Designing a nanobody against ribosomal protein L7AE

The target is LSU ribosomal protein L7AE from Eubacteriales: MSLDRLRAARRRTVGTKQTLKAVLKGEARRVYVARDAEPHVVRDLVQACQARGVELEYVDTMRELGSACRIKVGAASAAILEE

The starting nanobody, numbered sequentially along its chain, is: QVQLQESGGGLVQPGGSLRLSCAASGFLFGRTVMSWVRQAPGEGREWVSSIIVDSGAIYYDDSVKGRFTIARDNVKNTLYLLMDSLKSDDTAVYYCTTTSTDRRTLITYRVWGQGTQVTVSS

Predicted complex (target, then binder):
Amino acid sequence: MSLDRLRAARRRTVGTKQTLKAVLKGEARRVYVARDAEPHVVRDLVQACQARGVELEYVDTMRELGSACRIKVGAASAAILEE
Amino acid sequence: QVQLQESGGGLVQPGGSLRLSCAASGFLFGRTVMSWVRQAPGEGREWVSSIIVDSGAIYYDDSVKGRFTIARDNVKNTLYLLMDSLKSDDTAVYYCTTTSTDRRTLITYRVWGQGTQVTVSS
Repeated sequence: MSLDRLRAARRRTVGTKQTLKAVLKGEARRVYVARDAEPHVVRDLVQACQARGVELEYVDTMRELGSACRIKVGAASAAILEE
Repeated sequence: QVQLQESGGGLVQPGGSLRLSCAASGFLFGRTVMSWVRQAPGEGREWVSSIIVDSGAIYYDDSVKGRFTIARDNVKNTLYLLMDSLKSDDTAVYYCTTTSTDRRTLITYRVWGQGTQVTVSS
């Protein structure tokens, strides 16, 4: 299941600002975006992933994504930097 | 296919300004990010700024935010970097680069310019 890779990642980003910078820097291996995130919060991240050919996967909720990142709140997006 | 040529580098004193230009020839296709990247002697490449072509959204590394401005002229197909309040730490070769992904084939292409030297010294 896709979130297992994120849970097992050696390094990751959590949150859209840091995730987008990782994509722009070329450090992001795989990006996760929550389907229930506000569209304008994640729009630039999605466009950057598409332009850079970075694998992007949607997950159902911010709660699930936050839990996979081991934080107490939801996350709109996250990335694997190192497996 | 796209070719990139930078210009506008030079020698300036601390606190000075320069405007870099990156002329792109050829056609941009698919989803595209245009960026400035710099490399100081003996160091790795450092991302400076990007523009996401579709949305026009602009992002900067924290070390240059407030001092550098990225802009794009869509008609001339030229990317600019306006650099103000230059410091000795900004001394580097500055590269223009594009990364584009064809929506149909999903093939990603990355193109680099040859670079332009910026030197900030008193």

Every structure and binding effect here is a computer prediction, not a measurement.

1. Problem: The starting design is the current lead, and its I52, in CDR2, rests against target D44. What verdict describes the predicted binding consequence of I52Y? Solution: Decline, and a large one, so I52 stays. The mutant cannot be placed reliably on the target, leaving no new contacts to inspect. One possibility is that this site cannot accommodate tyrosine's polar hydroxyl.

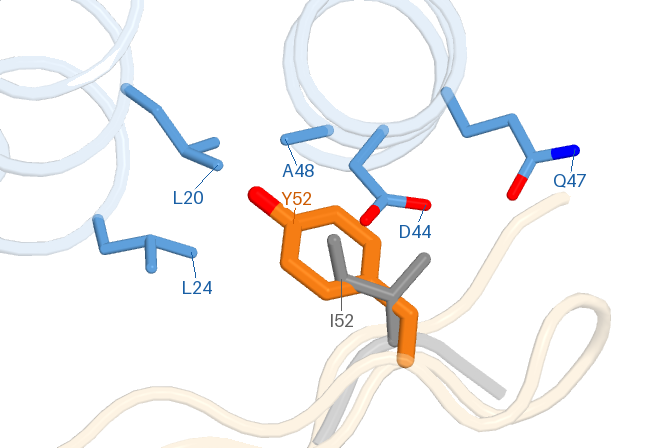
I52Y laid onto the starting pose, with the old side chain gray, the new one orange, and target L20, L24, D44, Q47 and A48 blue. Only one of the repeated predictions is pictured each time, with dashes for its possible hydrogen bonds; the discussion ignores those that don't recur across predictions.

2. Problem: Take the same binder residue, I52, lying against target D44. Would the I52F mutant bind less well than the current lead? Solution: No, it is predicted to bind better, and it becomes the current lead. F52 still meets target D44 and also reaches L20, L24, Q47 and A48. In binder CDR1, the T32 backbone gains a hydrogen bond to target Q47, while V33 trades target A51 for Q47. The larger nonpolar side chain probably fills space that isoleucine leaves open.

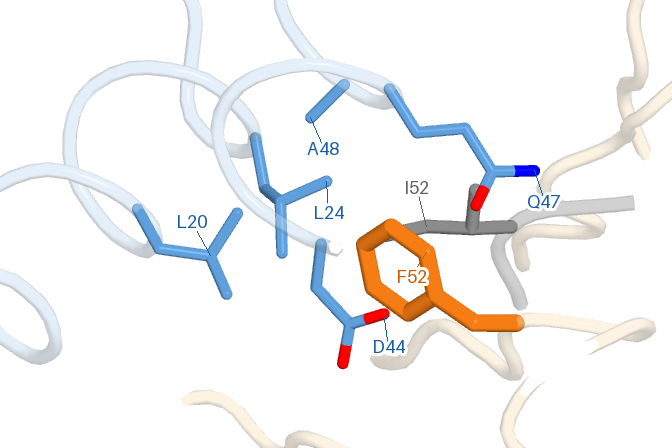
I52F among target L20, L24, D44, Q47 and A48.

3. Problem: Binder F52 occupies that patch, while S55, also in CDR2, hydrogen-bonds to target D44. The claim is that F52R with S55Y makes a better binder. Agree or disagree? Solution: Disagree; predicted binding is far worse, and neither mutation is kept. No dependable model of the complex emerges. Putting a charge beside leucines could be costly, as could replacing a small hydrogen-bond donor with a bulky ring, but this mutant cannot separate the two.

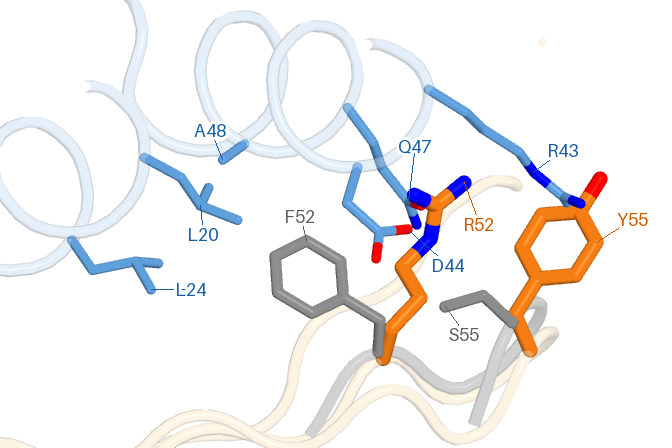
F52R and S55Y overlaid on the earlier pose, with target L20, L24, R43, D44, Q47 and A48.

4. Problem: D54, in the binder's CDR2, only grazes target Q47. Would D54Q strengthen the grip? Solution: No, modelled binding stays roughly where it was, and the current lead stands. Q54 is just as loosely associated with target Q47. The position seems too peripheral for the loss of its negative charge to matter much.

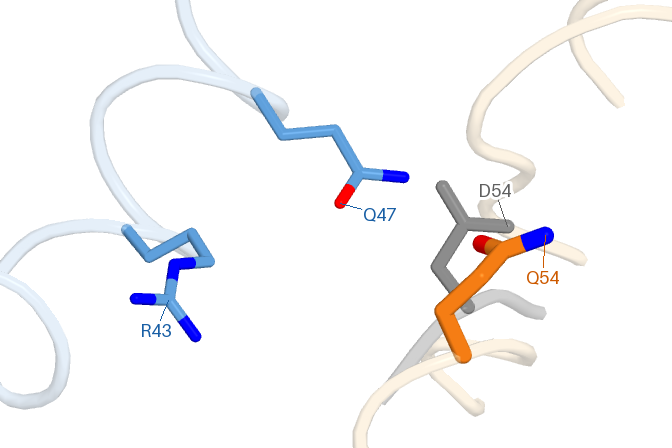
D54Q near target R43 and Q47.

5. Problem: Binder T32, in CDR1, hydrogen-bonds through its backbone to target Q47, the residue that binder D54 skims. T32I together with D54T: keep or toss? Solution: Keep; predicted binding improves, and both mutations enter the current lead. I32 now lies against target Q47, while T54 remains marginal. Binder T108 gains contact with target Q50, and binder R31 and V33 come off Q47. The new packing may explain the gain, though neither mutation is tested alone and neither can claim the credit.

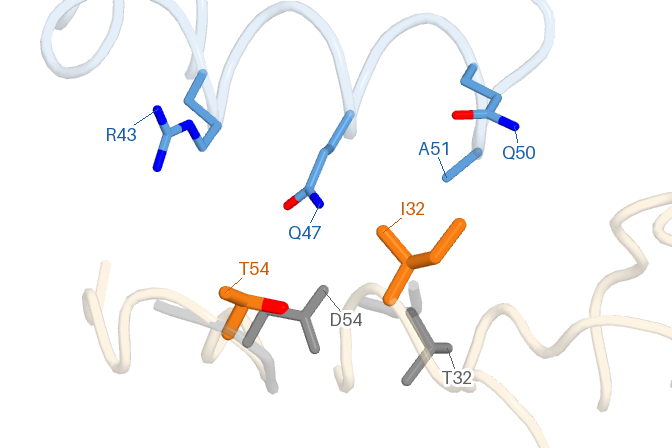
T32I and D54T with target R43, Q47, Q50 and A51.

6. Problem: Binder I32 now leans on target Q47. If the binder carried I32Y, would its binding get stronger? Solution: No, it is expected to weaken instead, so I32 remains. Y32 hardly reaches target Q47, and binder T108 loses target Q50. A broad aromatic ring probably fits here less neatly than a compact, branched side chain.

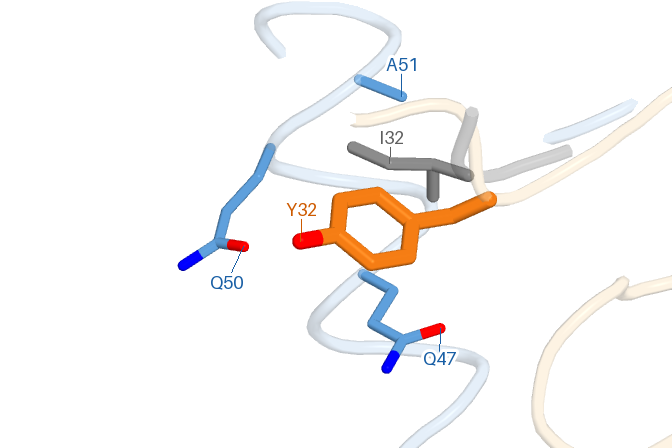
I32Y beside target Q47, Q50 and A51.

7. Problem: In the current lead, F52 nestles against target L20, L24, D44 and A48. What is F52L predicted to do to binding? Solution: Weaken. F52 is retained. Of those partners, L52 keeps only D44; binder T108 also loses target Q50, and a hydrogen bond gained between binder S35 and target R52 does not compensate. Leucine is hydrophobic but apparently too short to span the patch.

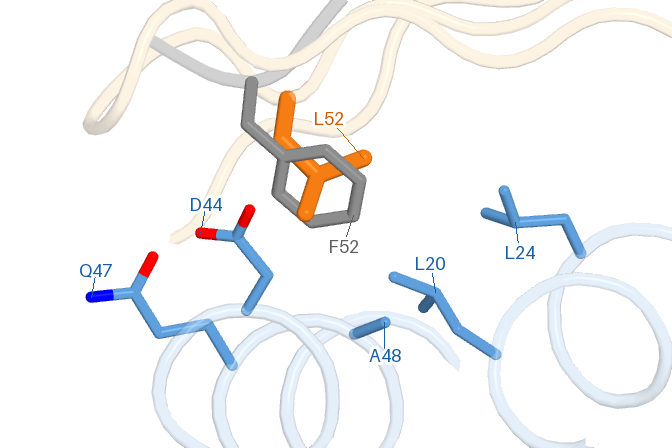
F52L among target L20, L24, D44, Q47 and A48.

8. Problem: Binder Y59, in CDR2, lies across target L20 and L24. Would the Y59N mutant bind less well than the current lead? Solution: Yes, far less well by prediction, so Y59 stays. The mutant's placement is too uncertain to read contacts from. A plausible reason is that asparagine both removes the ring and offers the target's leucines a polar amide in its place.

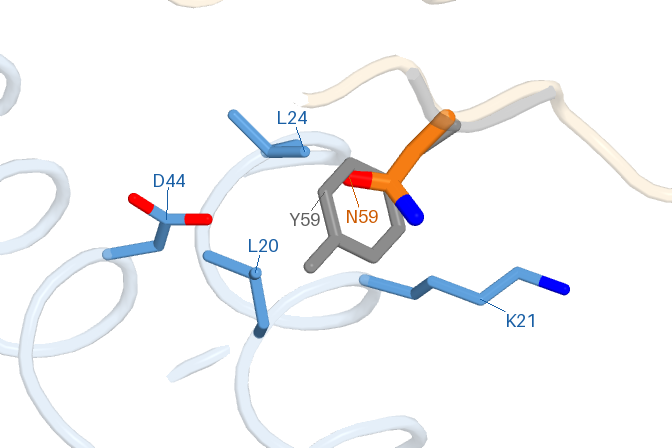
Y59N superimposed on the earlier pose, with target L20, K21, L24 and D44.

9. Problem: Binder S55 makes a hydrogen bond to target D44. Suppose someone claims that the S55P mutant is the better binder. Agree or disagree? Solution: Disagree; computed binding is much worse, and S55 is kept. P55 merely brushes target R43 and D44. Binder I32, W47 and T108 lose their packing against target Q47, K21 and Q50, respectively. Binder R31 and V33 settle onto Q47, with R31 near the similarly charged target R43. Proline cannot donate a hydrogen bond and restricts the backbone, which may unsettle the wider interface.

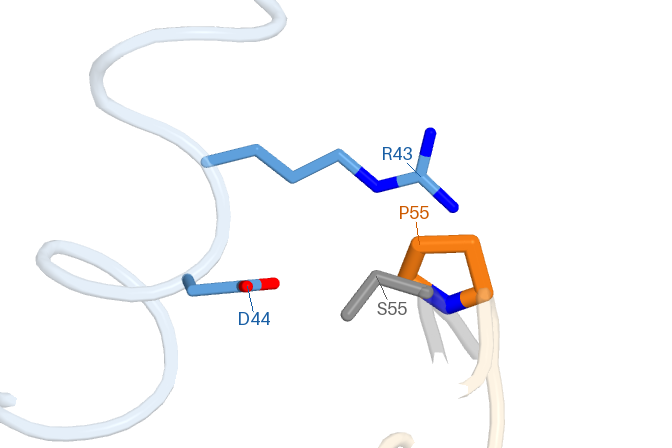
S55P next to target R43 and D44.

10. Problem: A57, in the binder's CDR2, makes only glancing contact with target D44. Would A57S strengthen the binder's hold? Solution: Yes, it strengthens predicted binding, and this mutant becomes the current lead. S57 forms a hydrogen bond to target D44, with no contact changes elsewhere. The gain likely comes from offering the carboxylate a hydroxyl while adding very little bulk.

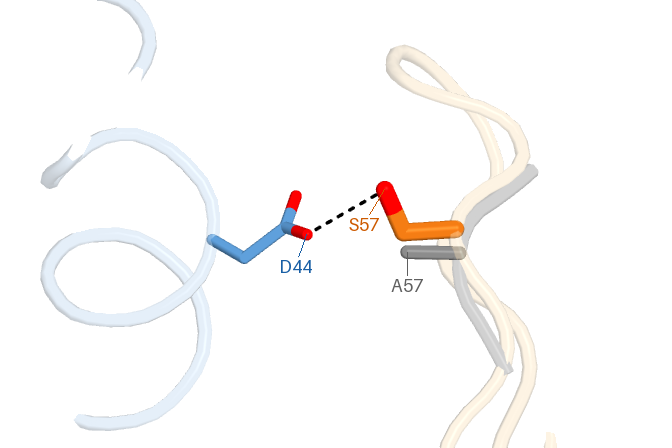
A57S beside target D44.

11. Problem: Binder T99, in CDR3, sits against target A51. As far as binding goes, is T99M one to keep or toss? Solution: Toss; modelled binding worsens sharply. M99 still touches target A51, and the only loss is the packing of binder R110 against target R52. The longer side chain may crowd its surroundings, but the contacts do not explain so large a drop.

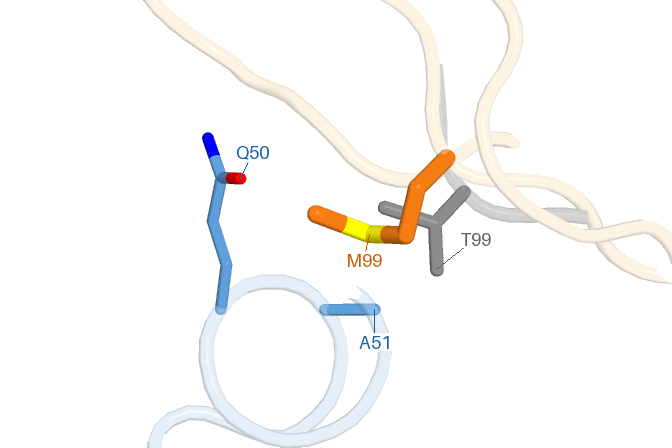
T99M with target Q50 and A51.

12. Problem: Binder S57 is hydrogen-bonded to target D44. If the binder carried S57I, would it bind more strongly? Solution: No, it is predicted to bind more weakly, so S57 stays. I57 loses the hydrogen bond and scarcely meets target D44. Like alanine, isoleucine has no donor for a carboxylate, which supports the idea that the hydroxyl is what matters.

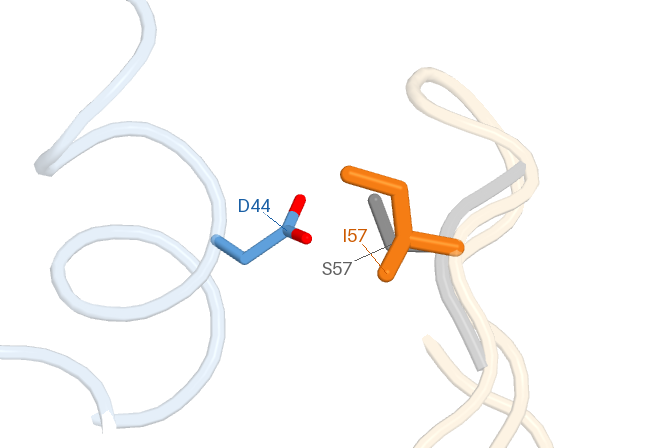
S57I beside target D44.

13. Problem: In the current lead, F52 contacts target L20, L24, D44, Q47 and A48. What verdict gives the predicted effect of F52M on binding? Solution: None. The two are about equal, and F52 carries forward. M52 holds target D44, Q47 and A48 but gives up the leucines, while binder Y59 picks up target L24 and binder I32 picks up target A51. Long, flexible and nonpolar, methionine seems to fill enough of the site, perhaps with help from those new contacts.

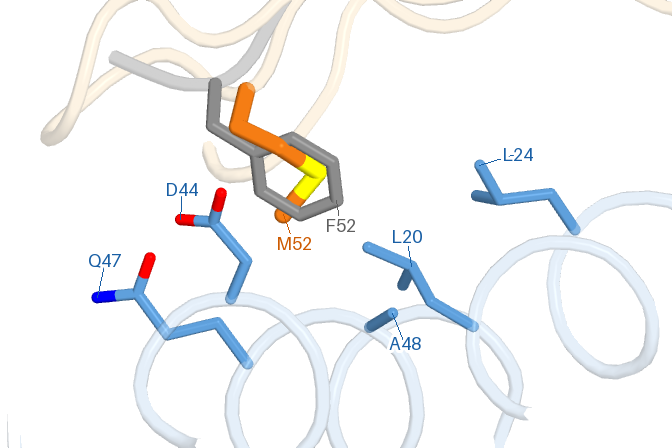
F52M among target L20, L24, D44, Q47 and A48.

14. Problem: Binder F52 covers the same patch, while binder Y59 touches target L20 and hydrogen-bonds to D44. Would a mutant with F52Y and Y59L bind less well than the current lead? Solution: Yes, it is expected to bind far less well, and both mutations are dropped. No trustworthy bound arrangement appears. The pair adds a hydroxyl at position 52 and removes a ring and its hydroxyl at 59; either change, or both, could be responsible.

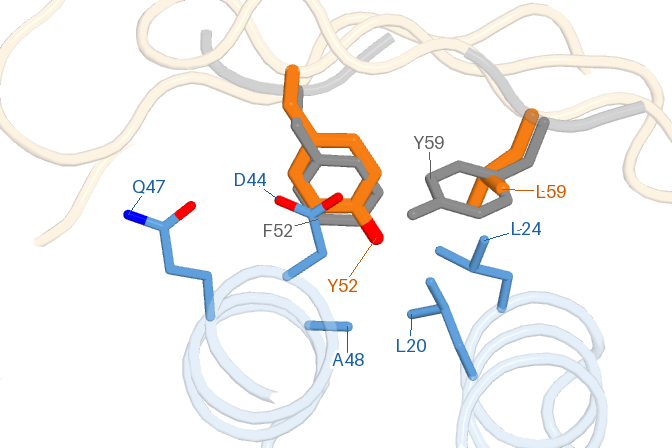
F52Y and Y59L laid onto the earlier pose, with target L20, L24, D44, Q47 and A48.

15. Problem: Consider binder Y59 alone, with its contacts to target L20 and D44. The claim is that Y59A improves on the current lead. Agree or disagree? Solution: Disagree; its computed binding is worse, so Y59 remains. A59 loses both interactions and only skims target L24, which probably accounts for the decline. The penalty is milder than for asparagine in an earlier lead, perhaps because a methyl group suits the leucines better than an amide does.

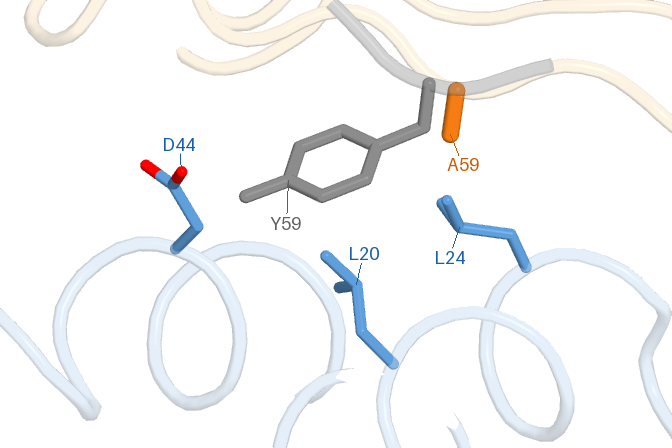
Y59A near target L20, L24 and D44.

16. Problem: Binder I32 presses against target Q47. Would I32H tighten the grip on the target? Solution: No, it weakens the predicted grip, and I32 is retained. H32 makes a backbone hydrogen bond to Q47 in place of the packing. Binder R31 and V33 move onto Q47, and binder T108 loses target Q50. As with tyrosine, a flat ring with polar atoms appears to be a poor substitute for isoleucine.

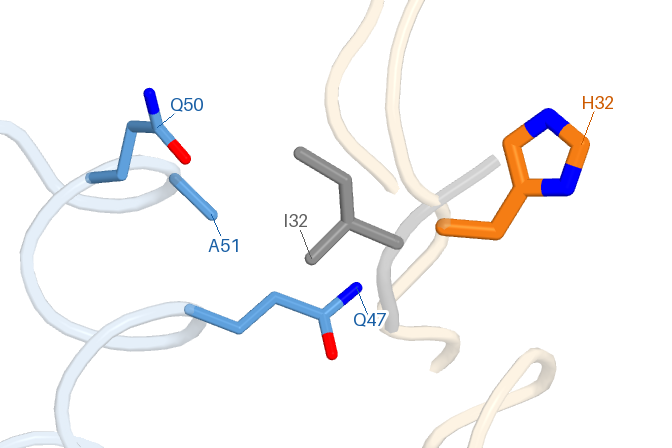
I32H beside target Q47, Q50 and A51.

17. Problem: Binder F52 is seated among target L20, L24, D44, Q47 and A48. F52Y: keep or toss? Solution: Toss; predicted binding becomes far worse, and the mutant has no reliable position on the target. The two side chains differ only by a hydroxyl, so that group is the likely cause. It may clash, or be buried without a hydrogen-bond partner.

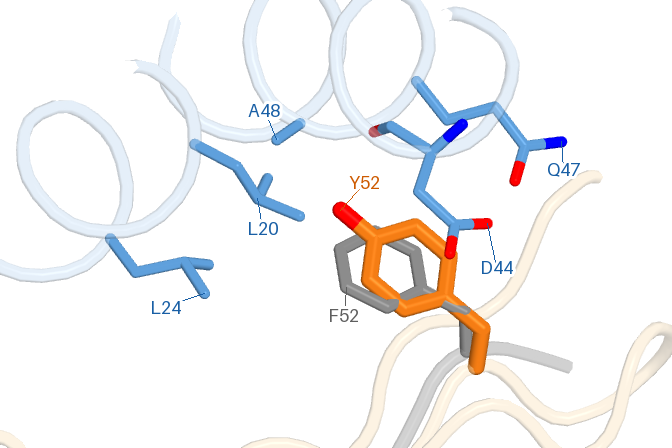
F52Y overlaid on the earlier pose, with target L20, L24, D44, Q47 and A48.

The best design overall is mutant 10, which carries T32I, I52F, D54T and A57S and is predicted to bind far better than the starting nanobody. Its sequence is: QVQLQESGGGLVQPGGSLRLSCAASGFLFGRIVMSWVRQAPGEGREWVSSIFVTSGSIYYDDSVKGRFTIARDNVKNTLYLLMDSLKSDDTAVYYCTTTSTDRRTLITYRVWGQGTQVTVSS

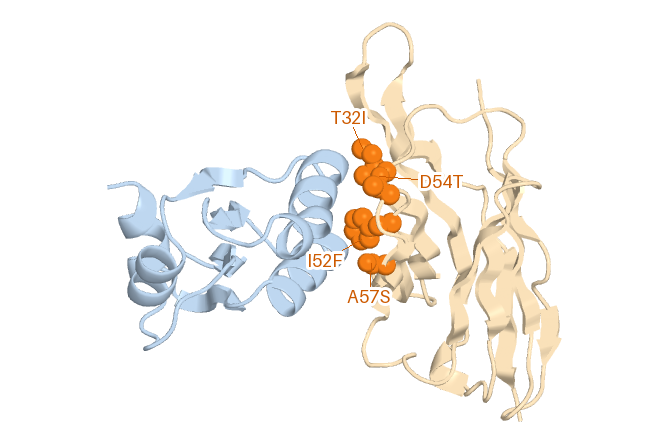
The whole final complex, with the target pale blue, the binder pale orange and the side chains that differ from the start as orange spheres.

So what does this target want from a binder? In the confidently modelled final complex, CDR2 carries much of the contact with a helical face of the target. At binder position 52, the predictions favor a nonpolar side chain long enough to reach beyond target D44 to A48. Phenylalanine and methionine serve about equally, isoleucine and leucine less well, and tyrosine very poorly. They also favor hydroxyl groups around target D44, supplied by binder S55, S57 and Y59, with the Y59 ring covering target L20 as well.

Outside CDR2, the predictions favor compact, branched side chains: binder I32 against target Q47, and binder T99 against target A51. Binder T108 meets target Q50, a contact that several weaker mutants lose. In the binder's framework, W47 rests on target K21, L24 and K25, while D61 and D62 form salt bridges to target K25 and K21, respectively, though no mutation tests their worth. Binder position 54 lies at the fringe and appears tolerant.

The binder changes to avoid, going by these predictions, are a hydroxyl on the ring at 52, proline at 55, a nonpolar side chain at 57, loss of the tyrosine at 59, tyrosine or histidine at 32, and methionine at 99.